The target is a putative DNA-binding protein from Brevibacillus, possibly just one domain of it: MILLETVGQRIRKLRKANNWTQEQFANRVNVSPQKVSNWERDYTSPSVEDIARIAQICNTESDYILTGRTSPLTSSAKSDKHLSEFENLFFFELDKLSEEDKKKALEHVRYLRYIAEQQK

The starting binder is an antibody Fv: VH: QVQLQESGPGLVKPSETLSLTCTVSGGSIDGLQKSWIRQPPGKGLEWIGYIYGIGITSYNPSLKSRVTISVDTAKNQFSLNLNSVTAADTAVYYCARIEEEESDDTNYDWSAEVWGQGTPVTVSS VL: DIVMTQSPLSLPVTPGEPASMSCRSSQSLLDEDDNEYFDWYLQKPGQSPQLLIYLASKRASGVSDRFSGSGSGTNFTLKISRVEAEDVGVYYCMQDFNKPETFGPGTKVDIK

The site includes a loop from D42 to S45, helical residues Q34, K35, N38 and R41, a basic patch at R12, R15 and K16, and L4 and T6 near the N terminus. H: and L: mark the binder's heavy and light chains, each numbered sequentially; unprefixed residues are the target's. All structures and binding effects here are computed, not measured. The baseline is the best design so far.

## Trial 1

Problem: H:I56, in CDR-H2, rests against L4 and T6. Is the H:I56V variant a stronger binder?

Solution: No, it is predicted to bind about as well, so the baseline stays. The pose shifts and the shorter valine makes no steady contact, suggesting that isoleucine contributes little.

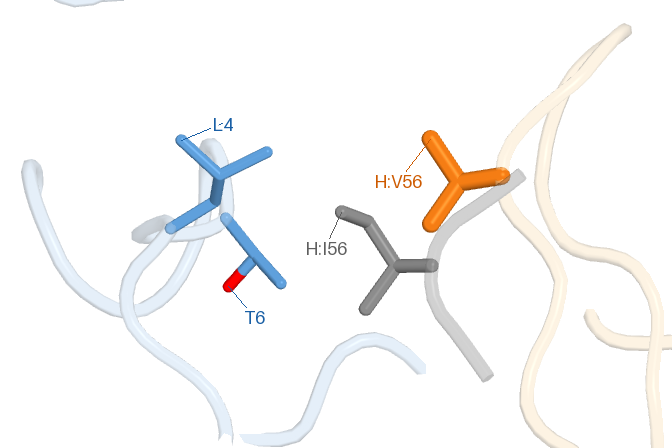
H:I56V near L4 and T6, with the old side chain gray, the new one orange and target residues blue. Here and below, any dashes link polar atoms that lie close in one sampled model; a bond that most other predictions lack is treated as absent in the text.

## Trial 2

Problem: H:I98, in CDR-H3, lies against Y43. Is H:I98F tolerated without loss of affinity?

Solution: Yes, predicted affinity even improves, and the edit is carried forward. Phenylalanine keeps Y43 and also reaches N38 and T44. Its broad ring probably fills this space more completely.

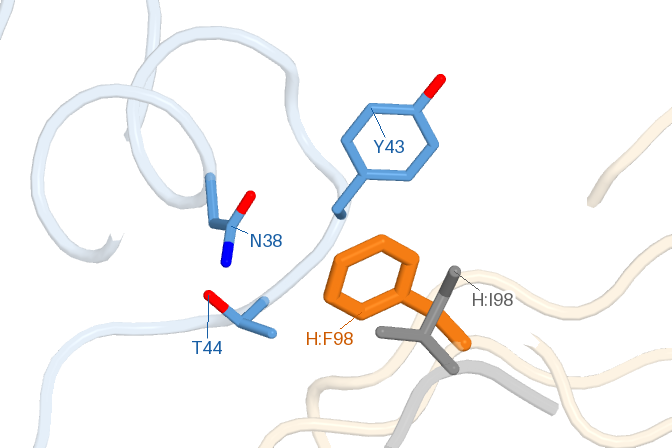
H:I98F with N38, Y43 and T44.

## Trial 3

Problem: H:G53 has no steady contact, while H:D109 hydrogen-bonds to S32 and touches K35. Rank H:G53A plus H:D109V against the baseline: which binds more strongly?

Solution: The variant appears stronger in the model and becomes the baseline. Valine keeps K35 without the S32 bond, alanine makes no steady contact, and H:Y52 trades packing against T44 for T6. Alanine may stiffen CDR-H2, or valine may be easier to bury than a charge, but their effects cannot be separated.

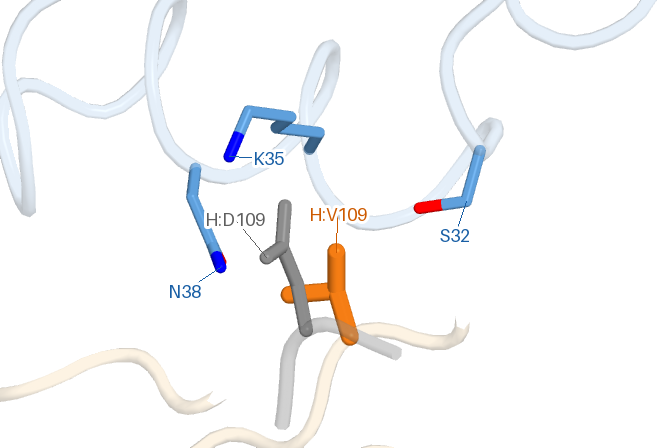
H:D109V with S32, K35 and N38.

## Trial 4

Problem: H:Q33 lies against Y43 and hydrogen-bonds to the D42 and Y43 backbone. H:Y52 touches T6 and D42 and bonds to T44 and S45, while H:I54 grazes L4. Do H:Q33L, H:Y52D and H:I54S together make a stronger or weaker binder?

Solution: A much weaker one, by prediction, with no reliable placement on the target. Leucine cannot make side-chain hydrogen bonds, and aspartate brings like charge toward D42. Either could contribute.

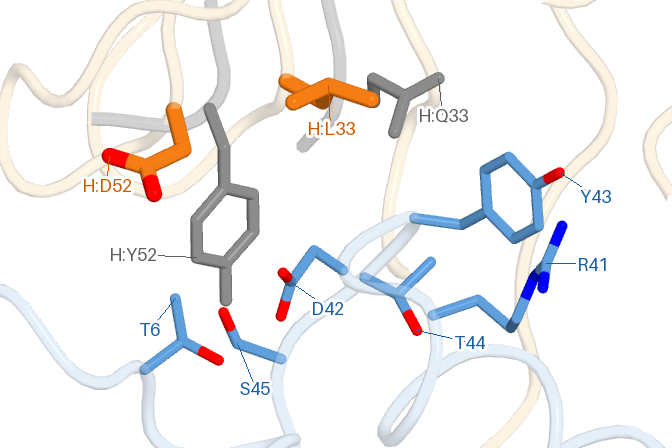
H:Y52D and H:Q33L overlaid on the earlier pose, near T6 and R41 to S45.

## Trial 5

Problem: H:E100 pairs with K35 and hydrogen-bonds to N38 and T44, H:N107 brushes S32, and L:D33 forms salt bridges with R12, R15 and K16. Would H:E100R, H:N107G and L:D33S likely compromise the binder's hold?

Solution: Yes, severely in the prediction, which finds no convincing pose. Reversing one negative charge and removing another plausibly spoils the match to the target's basic residues, though no edit is tested alone.

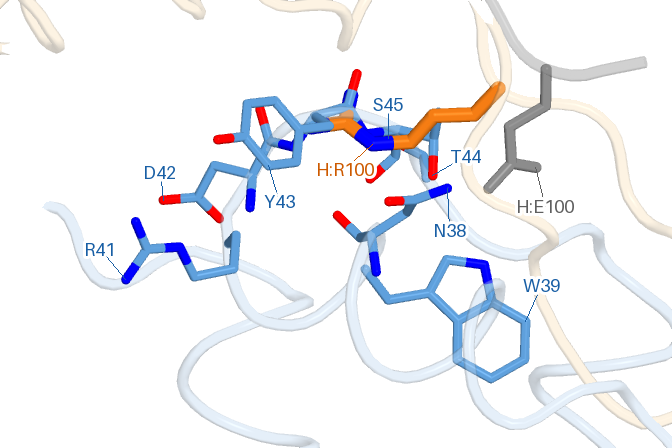
H:E100R overlaid on the earlier pose, near N38, Y43 and T44.

## Trial 6

Problem: In the present baseline, H:I56 still touches L4 and T6. True or false: H:I56V changes binding very little.

Solution: True, as computed, and the baseline stands. Valine retains only T6, and H:E100 loses its bond to T44. Again, the extra methyl group seems dispensable.

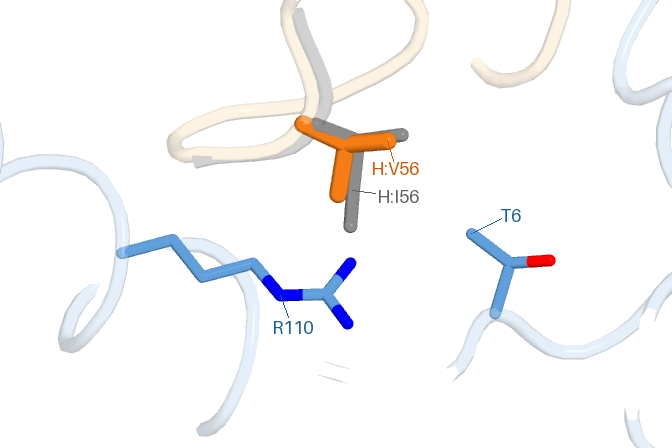
H:I56V near T6 and R110, with the old binder overlaid on the new pose.

## Trial 7

Problem: H:G31, in CDR-H1, hydrogen-bonds to S45 through its backbone. Is the H:G31L variant a stronger binder?

Solution: No, it is predicted to be far weaker, and its position on the target is uncertain. Glycine probably allows a close approach or backbone shape that leucine cannot match.

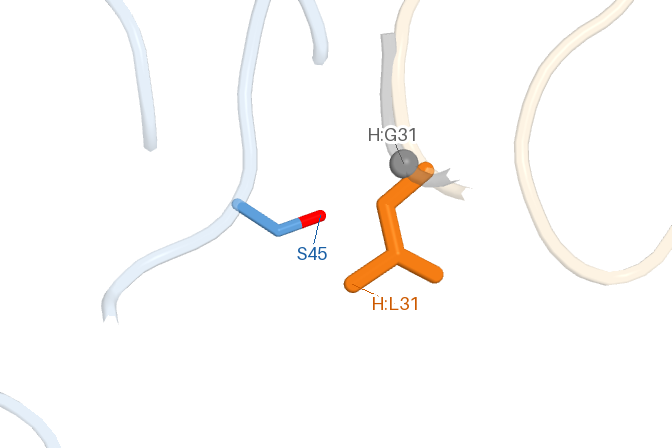
H:G31L overlaid on the earlier pose, beside S45.

## Trial 8

Problem: H:Y52 contacts T6, D42, T44 and S45, and L:Y37 rests against R41. Are H:Y52D and L:Y37H tolerated without loss of affinity?

Solution: No, predicted affinity falls. Aspartate sits near the like-charged D42 without tyrosine's hydrogen bonds, and histidine only grazes R41. H:A53 gains contact with T44, but H:G31, H:I56 and H:E100 each lose an interaction. Repulsion and reduced aromatic packing may both matter.

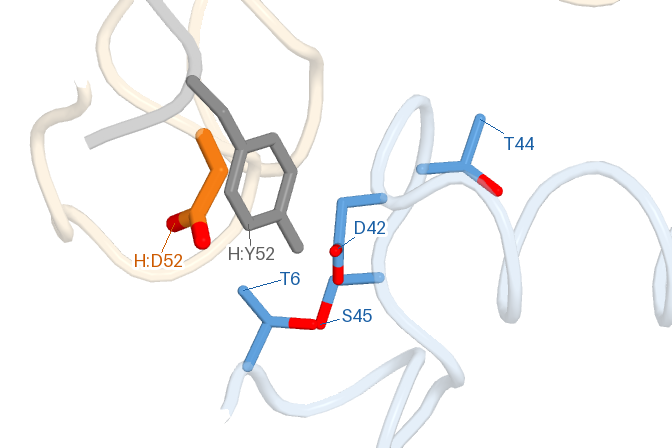
H:Y52D with T6, D42, T44 and S45.

## Trial 9

Problem: H:G55 lightly touches L4, and L:D33 pairs with R12, R15 and K16 while lying against Q22. Rank H:G55R plus L:D33F against the baseline: which binds more strongly?

Solution: The baseline, by a wide predicted margin; the variant has no dependable pose. Phenylalanine cannot form salt bridges with the basic patch, although replacing glycine could also distort CDR-H2.

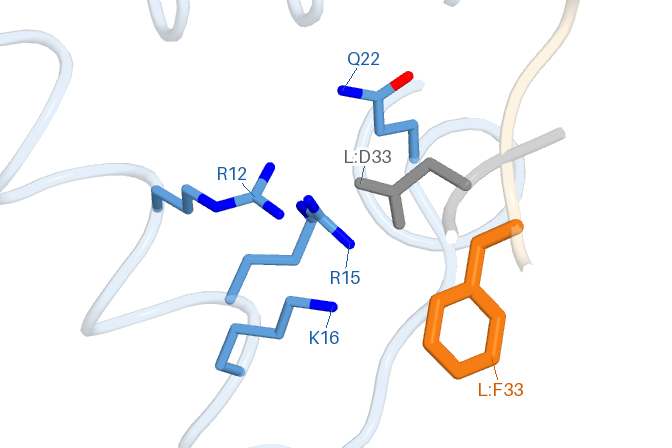
L:D33F overlaid on the earlier pose, near R12, R15, K16 and Q22.

## Trial 10

Problem: H:L32, in CDR-H1, sits against T44. Which better describes H:L32Y: a stronger binder than the baseline, or a weaker one?

Solution: A far weaker one in the model, which cannot place it reliably. The larger, rigid ring probably does not fit beside T44.

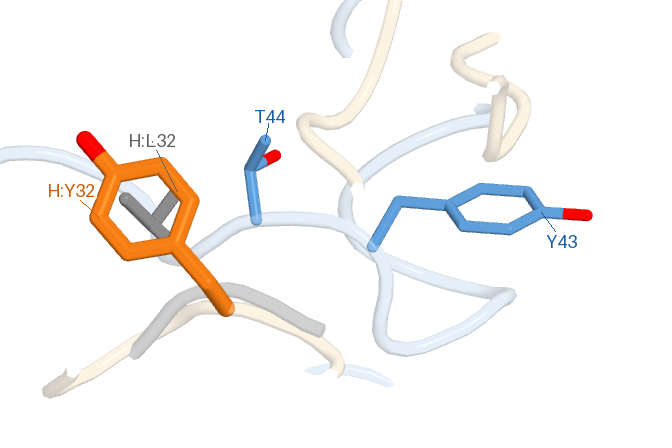
H:L32Y overlaid on the earlier pose, near Y43 and T44.

## Trial 11

Problem: H:Y52 contacts T6, D42, T44 and S45, H:I54 grazes L4, and H:I56 touches L4 and T6. Would H:Y52D, H:I54S and H:I56R likely compromise the binder's hold?

Solution: Unlikely; the hold is predicted to tighten, and all three edits are carried forward. Serine hydrogen-bonds to D42, arginine bonds to the L4 backbone, and both touch T6. H:A53 now nestles against D42 and T44, with a backbone bond to D42, while H:G31 loses a bond to S45.

Aspartate still lies close to D42, so the new bonds, and perhaps arginine's positive charge, may offset that repulsion. H:Y52D also appears in the weaker variants of trials 4 and 8, so the credit belongs to this combination.

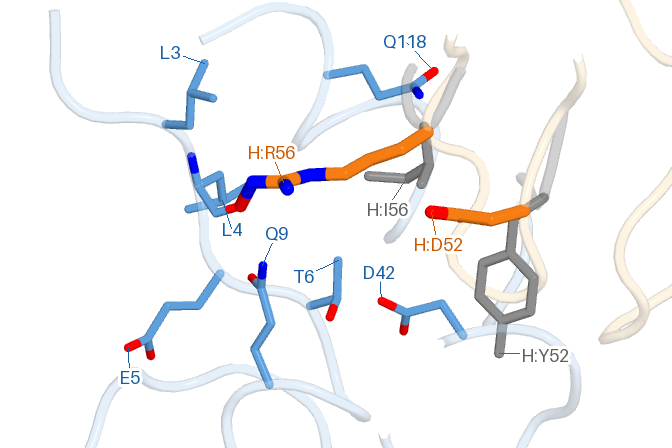
H:Y52D and H:I56R near L4, T6 and D42, with the old binder overlaid on the new pose.

## Trial 12

Problem: L:Y37 lies against R41, while L:D96 forms a salt bridge and backbone bond with R41 and a hydrogen bond with Y43. True or false: L:Y37H plus L:D96S changes binding very little.

Solution: False; predicted binding deteriorates sharply, with no trustworthy pose. R41 is left with a smaller ring and no charge partner at L:96, and either loss might be responsible.

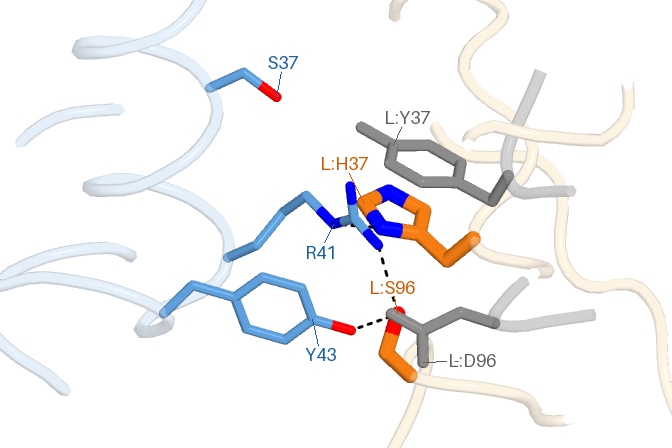
L:D96S and L:Y37H with S37, R41 and Y43.

## Trial 13

Problem: H:S111, in CDR-H3, hydrogen-bonds to Q34. Is the H:S111Q variant a stronger binder?

Solution: No, computed binding is about the same, and serine stays. Glutamine only brushes Q34 and N38, and L:Y54 loses contact with Q34. These interactions seem to count for little.

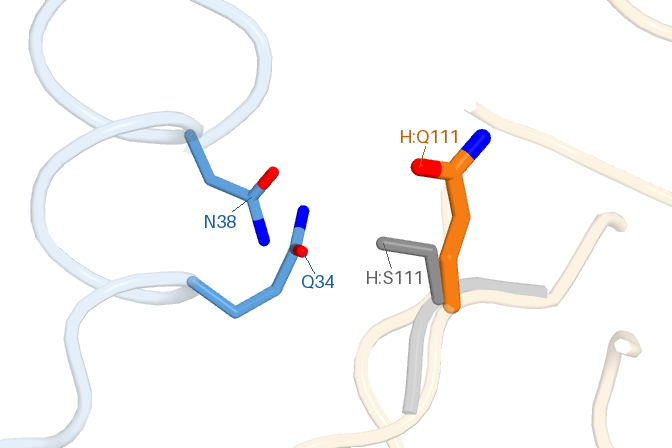
H:S111Q with Q34 and N38.

## Trial 14

Problem: H:L32 still rests against T44. Is H:L32R tolerated without loss of affinity?

Solution: No, affinity is expected to drop. Arginine keeps the T44 contact, but H:A53 loses a backbone bond to S45. Like tyrosine, it is larger and more polar than leucine, and may disturb a snug fit.

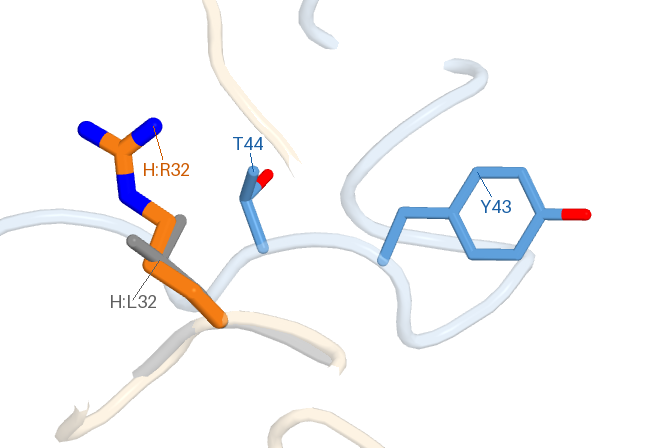
H:L32R with Y43 and T44.

## Trial 15

Problem: L:Y37, in CDR-L1, lies against R41. Rank L:Y37H alone against the baseline: which binds more strongly?

Solution: The baseline is predicted to bind far more strongly. Histidine touches Q34 and hydrogen-bonds to N38 and R41, but the pose shifts and H:S54 loses its bond to D42. Tyrosine's larger face probably supports arginine better, and this edit may contribute to the losses in trials 8 and 12.

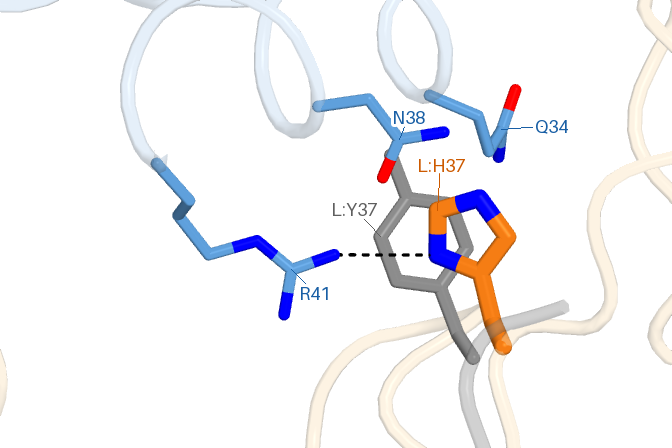
L:Y37H near Q34, N38 and R41, with the old binder overlaid on the new pose.

## Trial 16

Problem: L:L55, in CDR-L2, only skims Q34. Does L:L55N make a stronger or weaker binder than the baseline?

Solution: A much weaker one, as modelled, with no settled pose. So slight a contact does not explain the loss; leucine may instead support neighboring loops.

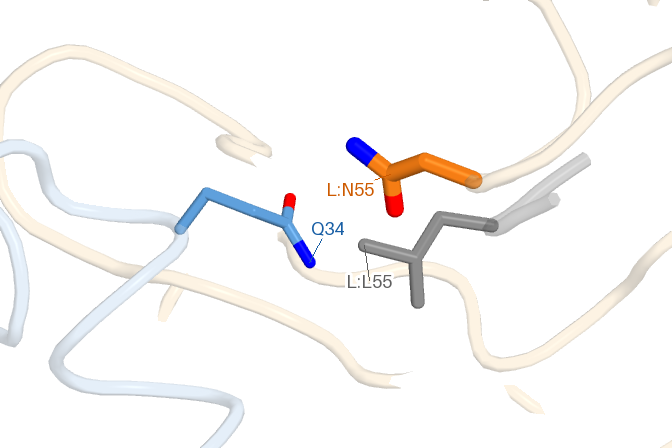
L:L55N overlaid on the earlier pose, near Q34.

## The overall best

The design from trial 11 carries H:Y52D, H:G53A, H:I54S, H:I56R, H:I98F and H:D109V. It is predicted to bind far better than the start, with moderate confidence in its interface.

Its sequence is: VH: QVQLQESGPGLVKPSETLSLTCTVSGGSIDGLQKSWIRQPPGKGLEWIGYIDASGRTSYNPSLKSRVTISVDTAKNQFSLNLNSVTAADTAVYYCARFEEEESDDTNYVWSAEVWGQGTPVTVSS VL: DIVMTQSPLSLPVTPGEPASMSCRSSQSLLDEDDNEYFDWYLQKPGQSPQLLIYLASKRASGVSDRFSGSGSGTNFTLKISRVEAEDVGVYYCMQDFNKPETFGPGTKVDIK

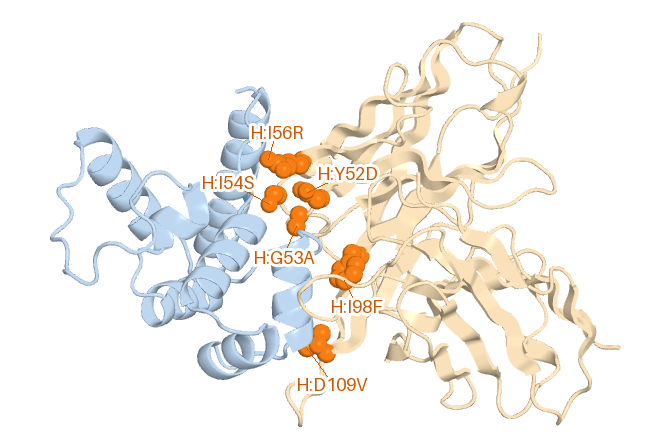
The final complex, with the target pale blue, the binder pale orange and changed side chains as orange spheres.

## What this target wants

Around the D42 to S45 loop, the predictions favor a close fit: glycine at H:31, leucine at H:32 and phenylalanine at H:98, with H:Q33 bonding to the Y43 backbone. Beside D42, L4 and T6, they favor H:D52, H:S54 and H:R56 as a set, alongside H:A53.

Tyrosine at L:37 is favored against R41. The best design also keeps acids facing basic residues: L:E32 and L:D33 at the R12 to K16 patch, L:D96 at R41, and H:E100 and H:E102 at K35. Evidence for these is less direct, since none is edited alone, and valine is accepted at H:109 beside K35.

The predictions argue against added bulk at H:31 or H:32, histidine at L:37, asparagine at L:55, and combinations that strip the acids at L:33, L:96 or H:100.